The target is a DUF4258 domain-containing protein from Candidatus Paceibacterota.

Target sequence: MNRTYKNLVFTKHALERMADRIITQDAIHQIISNPDQSFVNQGNTKFIRTINNRLIHVVATPIENQRWLIISLWVRGEEDRIPLIWQFLTWPFKLIGKILQIFLRYFKN

Starting minibinder: ESLFELQGRSMRALFAGDAREARRLFARFERAYRREFRKYDPGNEADGERMLAEAREGFEVMAEVFSQ

A model of the two together, with the target as the first chain:
Amino acid sequence: MNRTYKNLVFTKHALERMADRIITQDAIHQIISNPDQSFVNQGNTKFIRTINNRLIHVVATPIENQRWLIISLWVRGEEDRIPLIWQFLTWPFKLIGKILQIFLRYFKN
Amino acid sequence: ESLFELQGRSMRALFAGDAREARRLFARFERAYRREFRKYDPGNEADGERMLAEAREGFEVMAEVFSQ
Repeated sequence: MNRTYKNLVFTKHALERMADRIITQDAIHQIISNPDQSFVNQGNTKFIRTINNRLIHVVATPIENQRWLIISLWVRGEEDRIPLIWQFLTWPFKLIGKILQIFLRYFKN
Repeated sequence: ESLFELQGRSMRALFAGDAREARRLFARFERAYRREFRKYDPGNEADGERMLAEAREGFEVMAEVFSQ
């Protein structure tokens, strides 16, 4: 997919999410142009719309020449695939703690 | 200081039985993780917070086991 589409510019992250979720640039354009809901949060604008029974959230920020930079997106109720690096950063605490918790439960009255 | 370095330092403090230092380092890790995840995926902080909550649960169990 191209980085640009009509008045939209996509980050690499957004394009990866779109490929992962099978979402077209035209669908993103429809959401931005005619959202069910929109609101501003900390300098970004979130657009929310249901398309084909999928509740899609898009985070964008306005850029020059009346364009939108599409930063991120997700589908409500569909889990995002978190890159392995983020999982590796938290995983040792989670795994070791869980193993110890099982031992504590099993071997203590 | 990188996230991997903070993770490693917190883990080493846990294994050494130094719960106070481990908690300090883990808090720094949480703040740095949250900051960097927000840069990666702004507007979708719930995923980062879920990962941190799971890590904190494990951290607290480890602190109980190794530090007492």

All structures and binding changes here come from a model's predictions for each variant, and none has been measured.

## Positions 7 and 57

The first mutant changes the binder's Gln7 to Asn and Glu57 to Arg, and predicted binding is reduced. Gln7 hydrogen-bonds to the backbone of target Phe88 and Leu89 and lies against Phe93, while Glu57 only grazes target Gln101. The mutant cannot be placed on the target with confidence. The shorter Asn may fall short of that backbone, though Arg57 could also be responsible. The starting design remains the running best.

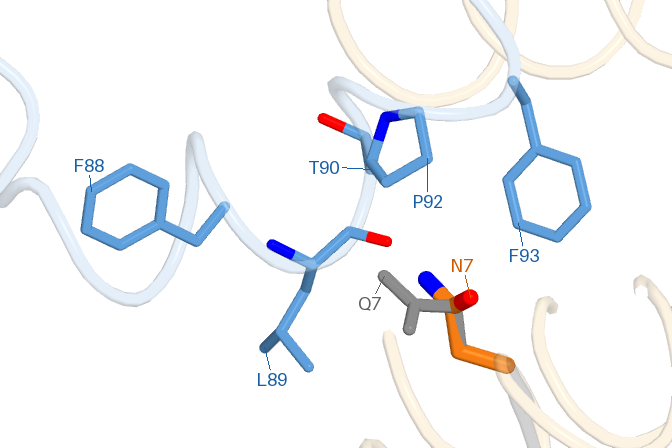
Gln7 to Asn, overlaid on the earlier pose near target Phe88, Leu89 and Phe93, with the old side chain gray, the new one orange and target residues blue. Here and below, any dashes link polar atoms that lie close in one sampled model; a bond that most other predictions lack is treated as absent in the text.

## Position 10

Changing Ser10 to Gly reduces predicted binding. Ser10, in the binder's first helix, rests against target Phe93, and without it the model finds no reliable pose. Glycine removes the side chain and tends to loosen helices, either of which could explain the loss.

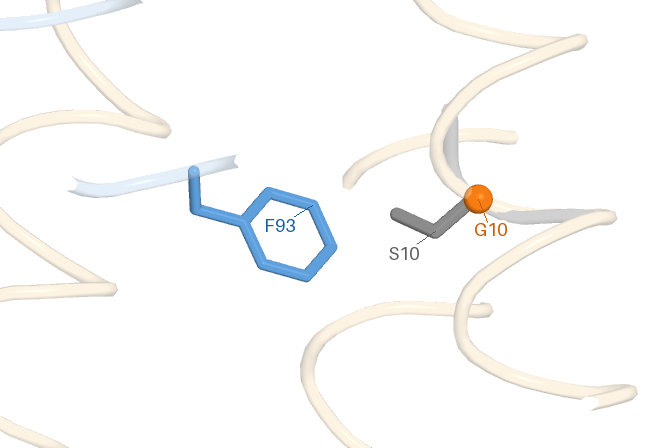
Ser10 to Gly, overlaid on the earlier pose beside target Phe93.

## Position 55

With Ala55 to Met, predicted binding is reduced. This alanine in the third helix sits against target Thr90 and Phe93, and the mutant's placement is uncertain. Methionine is hydrophobic too but much longer, so there is probably too little room for it.

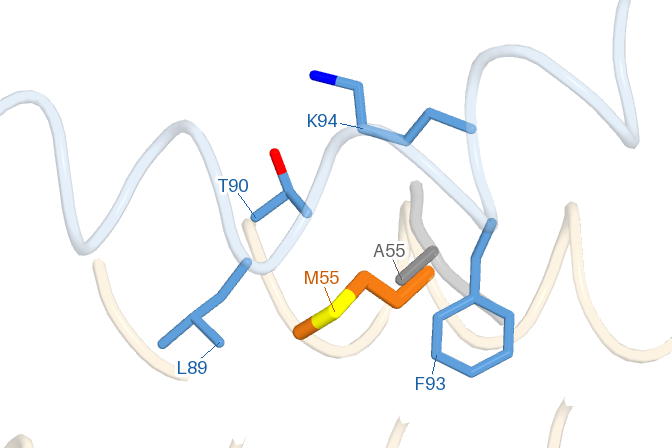
Ala55 to Met, with target Leu89, Thr90, Phe93 and Lys94.

## Position 58

One helical turn along, Gly58 to Asp reduces predicted binding. Gly58 just brushes target Phe93 and Gly97, and the mutant has no dependable pose. Having no side chain may let the helices approach closely here, whereas aspartate would push bulk and charge into a nonpolar gap.

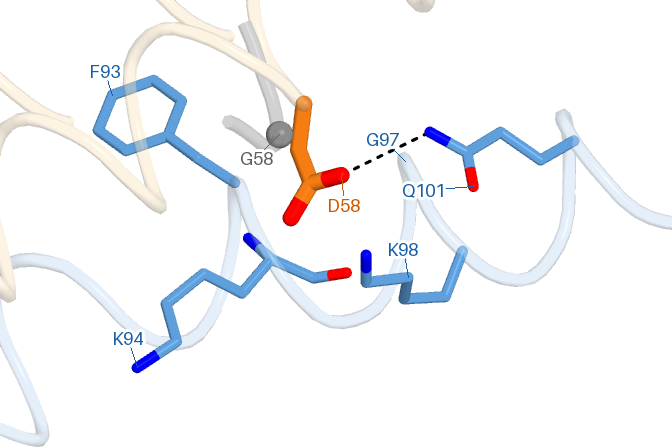
Gly58 to Asp, near target Phe93, Lys94 and Gly97.

## Positions 33 and 40

This mutant combines Tyr33 to Ile with Tyr40 to Val, and predicted binding is reduced. Tyr33 hydrogen-bonds to the backbone of target Trp86 and packs against Trp86, Leu89 and Thr90. Tyr40 hydrogen-bonds to target His13 and touches Pro83 and Trp86. Both replacements give up a ring and a hydroxyl, and no convincing pose emerges, but their effects cannot be separated.

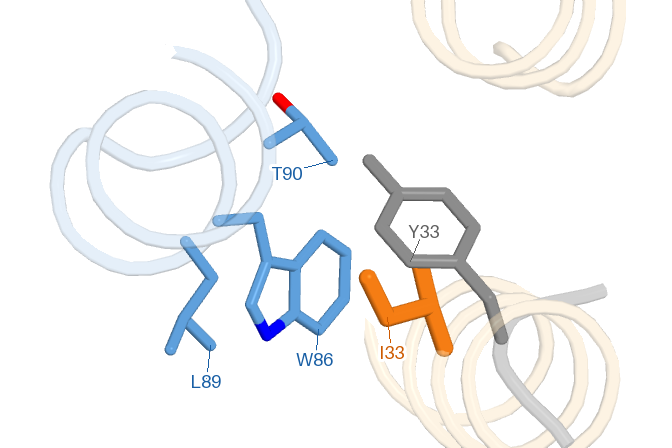
Tyr33 to Ile, with target Trp86, Leu89 and Thr90.

## Positions 10 and 41

Pairing Ser10 to Thr with Asp41 to Glu greatly improves predicted binding. Thr10 keeps serine's contact with target Phe93. In the loop after the second helix, Asp41 forms a salt bridge with target Arg17 and hydrogen bonds with His13 and Ser72. The longer Glu41 keeps the salt bridge, packs against target Pro83 and Trp86, and hydrogen-bonds to Trp86.

The neighbors rearrange too. The binder's Tyr40 stops packing against target His13, Pro83 and Trp86, while its Phe37 reaches Ile82 and its Lys39 meets Asn44 and Ile71. Glutamate's extra reach may let this stretch settle better, although neither mutation is tested alone. Both carry forward into the new running best.

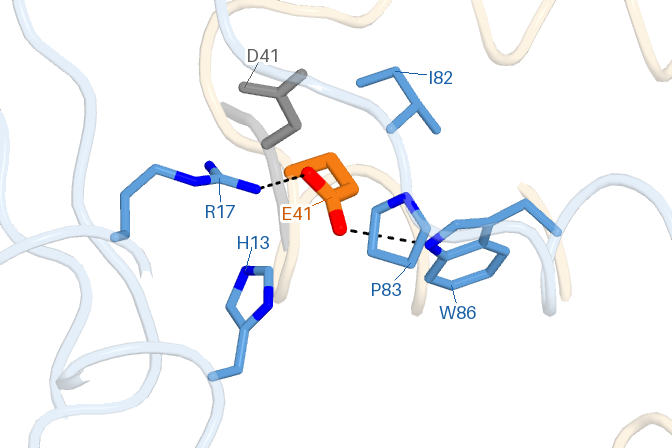
Asp41 to Glu, with the old binder overlaid on the new pose near target His13, Arg17, Pro83 and Trp86.

## Positions 41 and 59

Next come Glu41 to Phe and Phe59 to Ile, which together sharply reduce predicted binding. Phenylalanine cannot reproduce Glu41's salt bridge to target Arg17, and Ile59 removes a ring that lies against target Phe93. Either loss could explain why the model no longer settles on a pose.

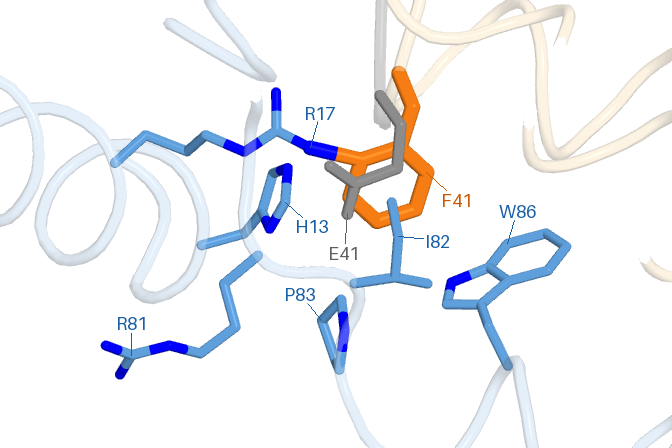
Glu41 to Phe, with target His13, Arg17, Pro83 and Trp86.

## Positions 37 and 39

When Phe37 to Val joins Lys39 to Ala, predicted binding is greatly reduced. Phe37 covers target Ile82 and Trp86, and Lys39 lies along target Asn44 and Ile71. The mutant has no trustworthy pose, perhaps because the smaller side chains leave the end of the second helix with too little to grip.

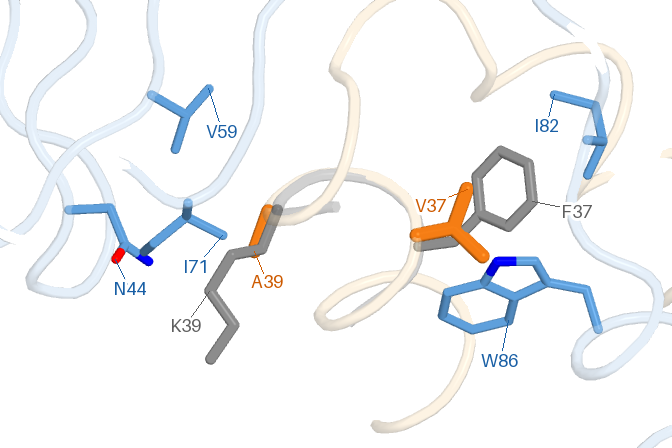
Phe37 to Val and Lys39 to Ala, overlaid on the earlier pose near target Asn44, Ile71, Ile82 and Trp86.

## Positions 42 and 62

The combination of Pro42 to Phe and Met62 to His strongly reduces predicted binding. Pro42 nestles against target strand residues Val59, Ser72, Leu73 and Trp74, while Met62 meets target Phe93, Ile96 and Leu100. The mutant's position is unresolved. Phenylalanine may crowd the strands or alter the loop's shape, and polar histidine may suit its greasy surroundings poorly.

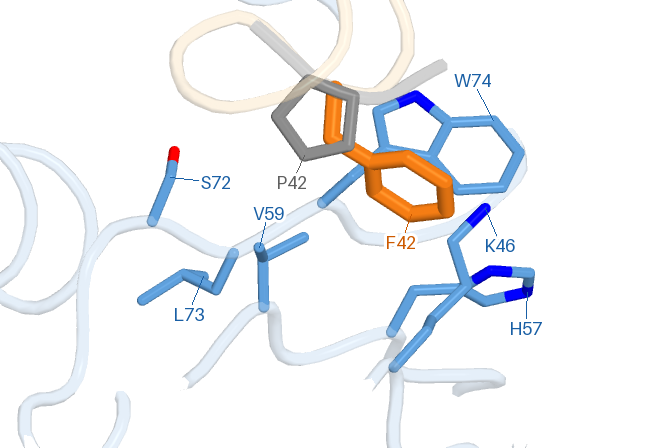
Pro42 to Phe, overlaid on the earlier pose near target Val59, Ser72, Leu73 and Trp74.

## Positions 26 and 29

Changing Phe26 to Leu and Phe29 to Ala leaves predicted binding much reduced. Both rings sit in the second helix and touch target Phe93, and Phe29 also reaches Leu89 and Thr90. No reliable pose remains. Alanine removes far more bulk than leucine and could leave a cavity, but the pair does not isolate that effect.

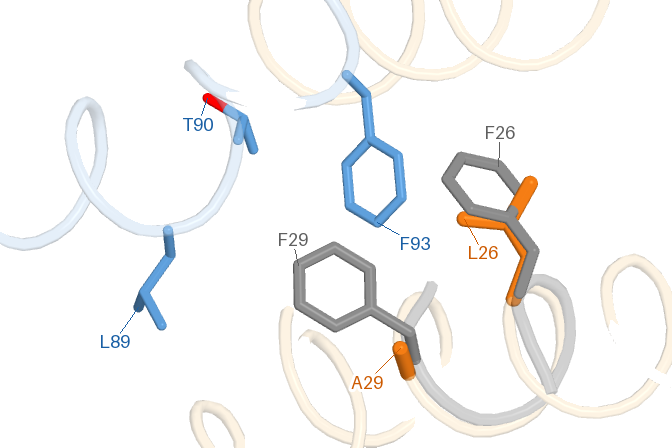
Phe29 to Ala and Phe26 to Leu, overlaid on the earlier pose near target Leu89, Thr90 and Phe93.

## Position 39

On its own, Lys39 to Ile improves predicted binding. Isoleucine touches the same target residues as lysine, Asn44 and Ile71. Elsewhere, the binder's Met11 gains contact with target Ile96, and its Glu41 loses the hydrogen bond to Trp86. A compact, uncharged branch plausibly fits beside target Ile71 better than a long, charged chain. Ile39 joins Thr10 and Glu41 in the running best.

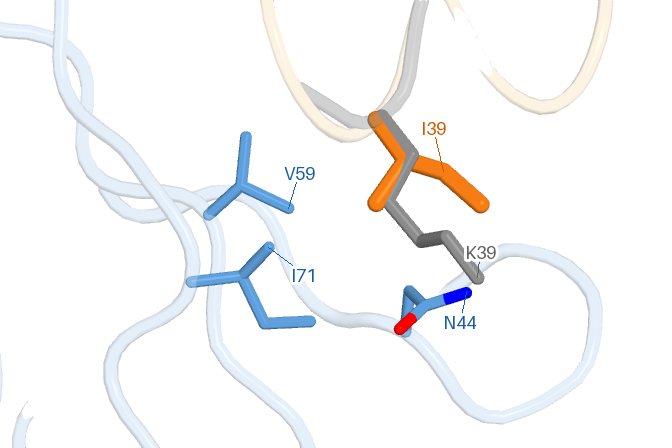
Lys39 to Ile, with target Asn44, Val59 and Ile71.

## Position 4

With Phe4 to Ile, predicted binding is essentially unchanged. Phe4 touches target Ile85 and Leu89, while isoleucine keeps only Leu89. The binder's Glu41 also regains its hydrogen bond to target Trp86. A ring seems unnecessary at this end of the first helix, but with no clear gain, the running best keeps Phe4.

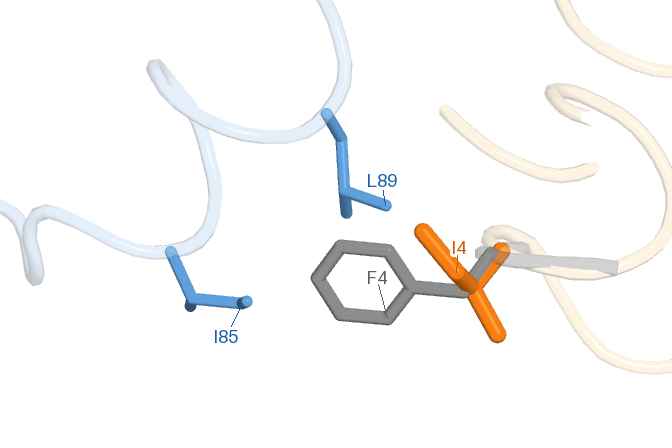
Phe4 to Ile, beside target Ile85 and Leu89.

## Positions 3 and 26

Leu3 to Val together with Phe26 to His leaves predicted binding about the same. Val3 still touches target Leu89, and His26 still meets Phe93, suggesting that another flat ring can serve there. The binder's Phe4 loses target Ile85 and its Phe29 loses Leu89 and Thr90, while Glu41 again hydrogen-bonds to Trp86. Neither mutation is kept.

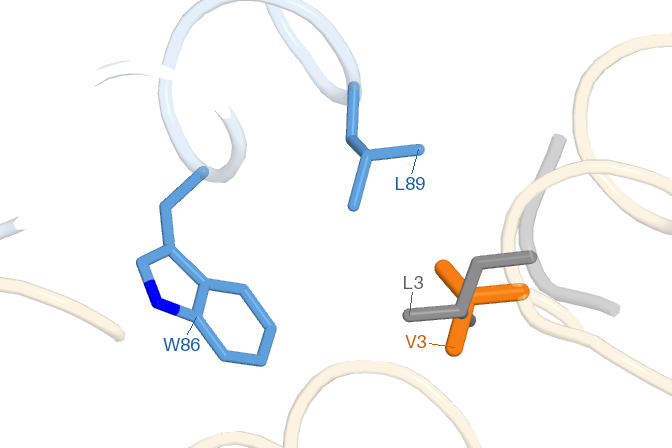
Leu3 to Val, beside target Trp86 and Leu89.

## Positions 26 and 39

For Phe26 to Asp with Ile39 to Ala, predicted binding is sharply reduced. Asp26 makes no lasting contact with the target, and Ala39 leaves target Asn44 and Ile71, only grazing His13. The binder's Phe4 and Met11 also lose packing, although its Leu3 and Tyr40 pick up target Trp86. A charge beside Phe93 and a stub at position 39 are both plausible causes.

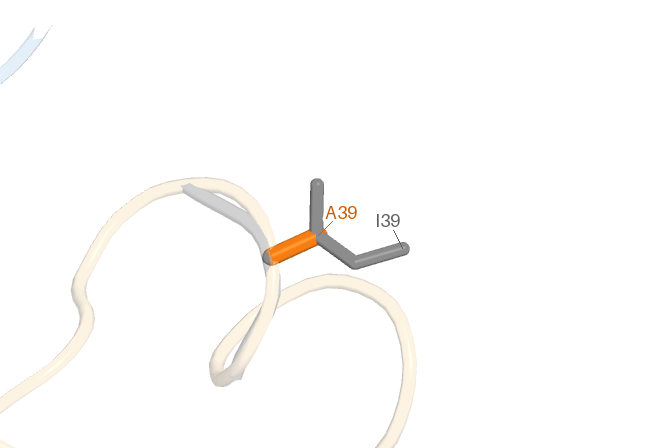
Ile39 to Ala, with the old binder overlaid on the new pose and no target residue close enough to draw.

## Position 38

Changing Arg38 to Ser leaves predicted binding virtually unchanged. Arg38 only skims target Asn41, and serine has no consistent partner, so this position appears to contribute little. The hydrogen bond from binder Glu41 to target Trp86 reappears, and the running best stays as it is.

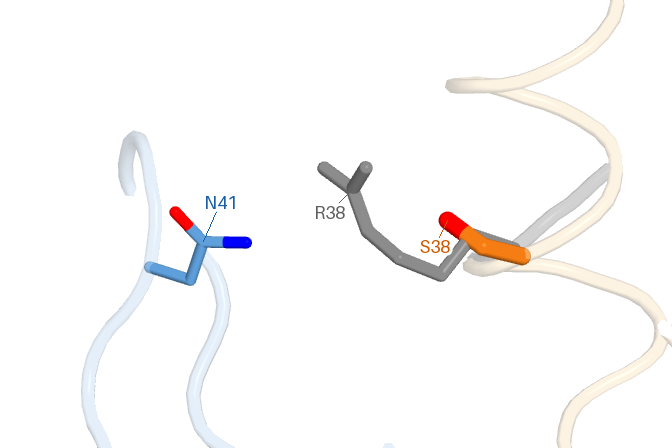
Arg38 to Ser, beside target Asn41.

## Positions 4 and 37

This mutant carries Phe4 to Leu and Phe37 to Trp, and predicted binding is greatly reduced. Leu4 makes only glancing contact with target Phe88 and Leu89. Trp37 keeps target Trp86 but loses Ile82. The binder's Ile39 comes away from Asn44 and Ile71, and its Met11 from Ile96, although Glu41 hydrogen-bonds to Trp86. Since position 4 tolerates isoleucine, the bulky tryptophan is the likelier cause, though it is not tested alone.

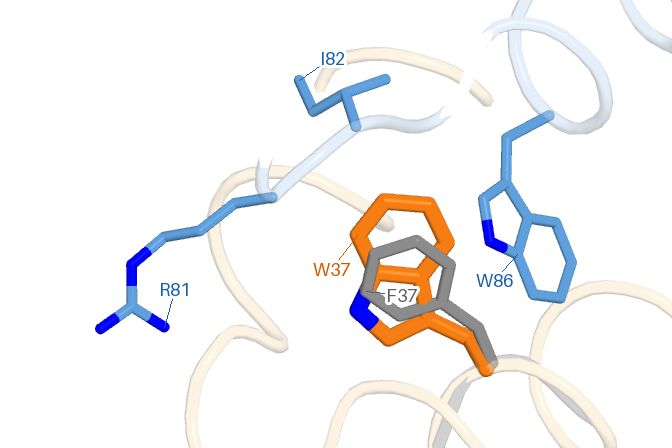
Phe37 to Trp, with the old binder overlaid on the new pose near target Arg81, Ile82 and Trp86.

## Position 39 again

Ile39 to Tyr reduces predicted binding. Tyrosine stays against target Asn44 and adds hydrogen bonds to Gln42 and the backbone of Asn41, but it gives up Ile71. The binder's Met62 also loses target Leu100, while Glu41 recovers its bond to Trp86. The added hydrogen bonds apparently do not make up for isoleucine's nonpolar fit, so Ile39 stays.

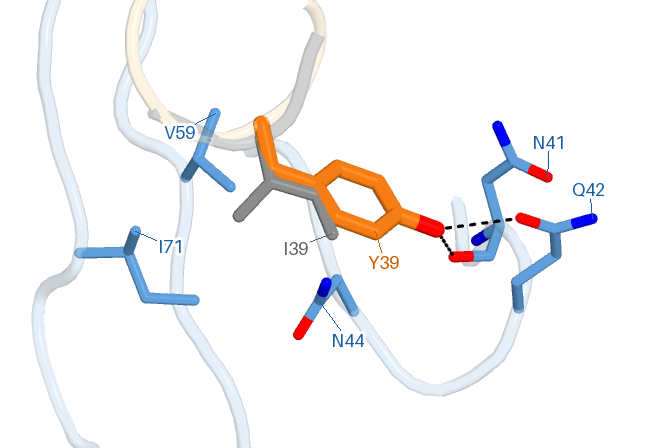
Ile39 to Tyr, with target Asn41, Gln42, Asn44 and Ile71.

## Positions 42 and 66

Combining Pro42 to Lys with Phe66 to Leu strongly reduces predicted binding. Of proline's target partners, Lys42 retains only Trp74, and it brings a positive charge close to target Lys46. Leu66 loses phenylalanine's hold on target Leu100. The binder's Ile39 also leaves the strands and its Asn44 stops hydrogen-bonding to target Asp80, although Glu41 bonds to Trp86. Repulsion and a displaced loop offer a likely explanation, but Leu66 may contribute.

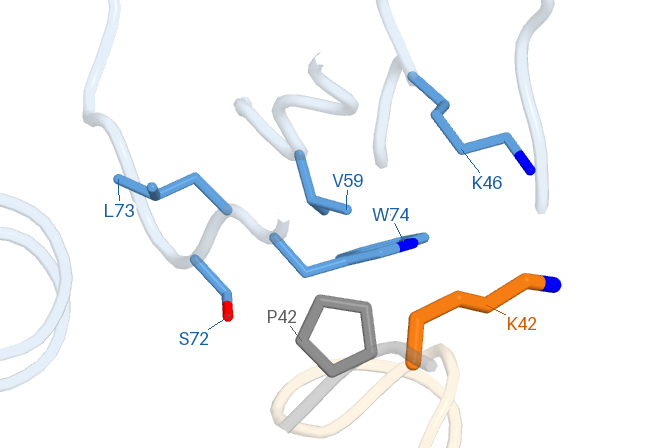
Pro42 to Lys, with target Lys46, Val59, Ser72, Leu73 and Trp74.

## Positions 4 and 61

With Phe4 to Ile and Val61 to Ile, predicted binding is effectively unchanged. As before, Ile4 keeps target Leu89 and loses Ile85. Ile61 stays against target Gln101 and trades Leu100 for Gly97, so the extra carbon seems only to shift the contact. Neither mutation carries forward.

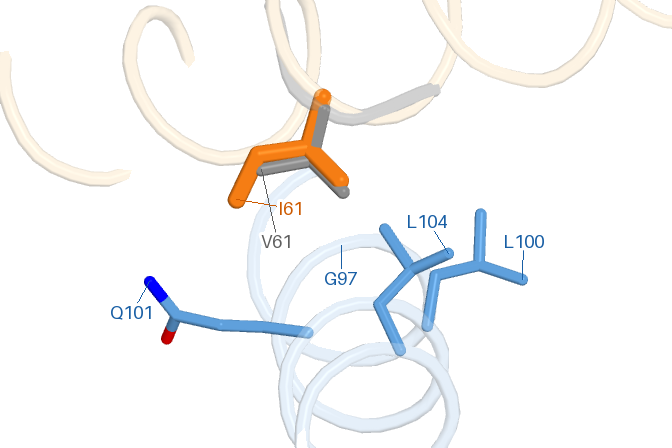
Val61 to Ile, with target Gly97, Leu100, Gln101 and Leu104.

## What the target wants from a binder

The best design overall carries Ser10 to Thr, Lys39 to Ile and Asp41 to Glu. Its predicted binding is greatly improved over the start, and its interface is modelled with confidence.

Final minibinder: ESLFELQGRTMRALFAGDAREARRLFARFERAYRREFRIYEPGNEADGERMLAEAREGFEVMAEVFSQ

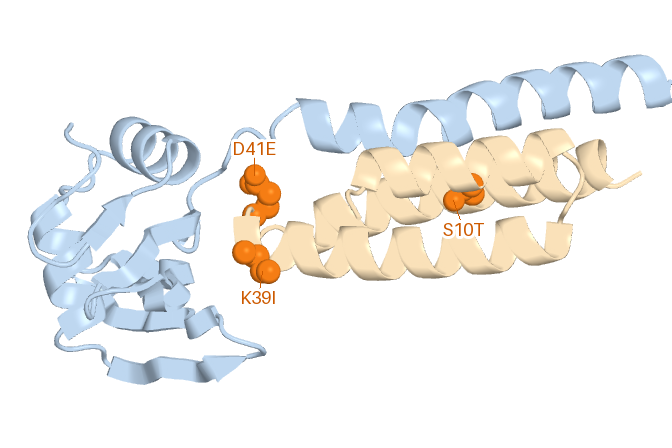
The final complex, with the target pale blue, the binder pale orange and side chains that differ from the start as orange spheres.

The predictions favor a close, mostly nonpolar wrap around the target's helical stretch from Trp86 to Leu104. Target Phe93 is the hub, surrounded by the binder's Thr10, Met11, Leu14, Phe26, Phe29, Ala55, Phe59 and Met62. Binder Gln7 and Tyr33 add hydrogen bonds to the target backbone, and Phe37 covers Ile82 and Trp86. Positions 55 and 58 appear to need very small residues, while glycine is disfavored at position 10.

At the second patch, the predictions favor a branched hydrophobic side chain at binder position 39 against target Ile71, glutamate at 41 paired with target Arg17, and proline at 42 against the strands. The evidence for isoleucine is direct, whereas that for glutamate and proline comes from double mutants. Glu41's hydrogen bond to target Trp86 comes and goes without tracking the outcome.

Binder positions 3, 4 and 61 accept some hydrophobic swaps, position 26 accepts histidine, and position 38 tolerates serine. The predictions argue against crowding the tight spots, stripping bulk from the central aromatic residues, placing negative charge by target Phe93 or positive charge by target Lys46, and trading snug packing at position 39 for extra hydrogen bonds.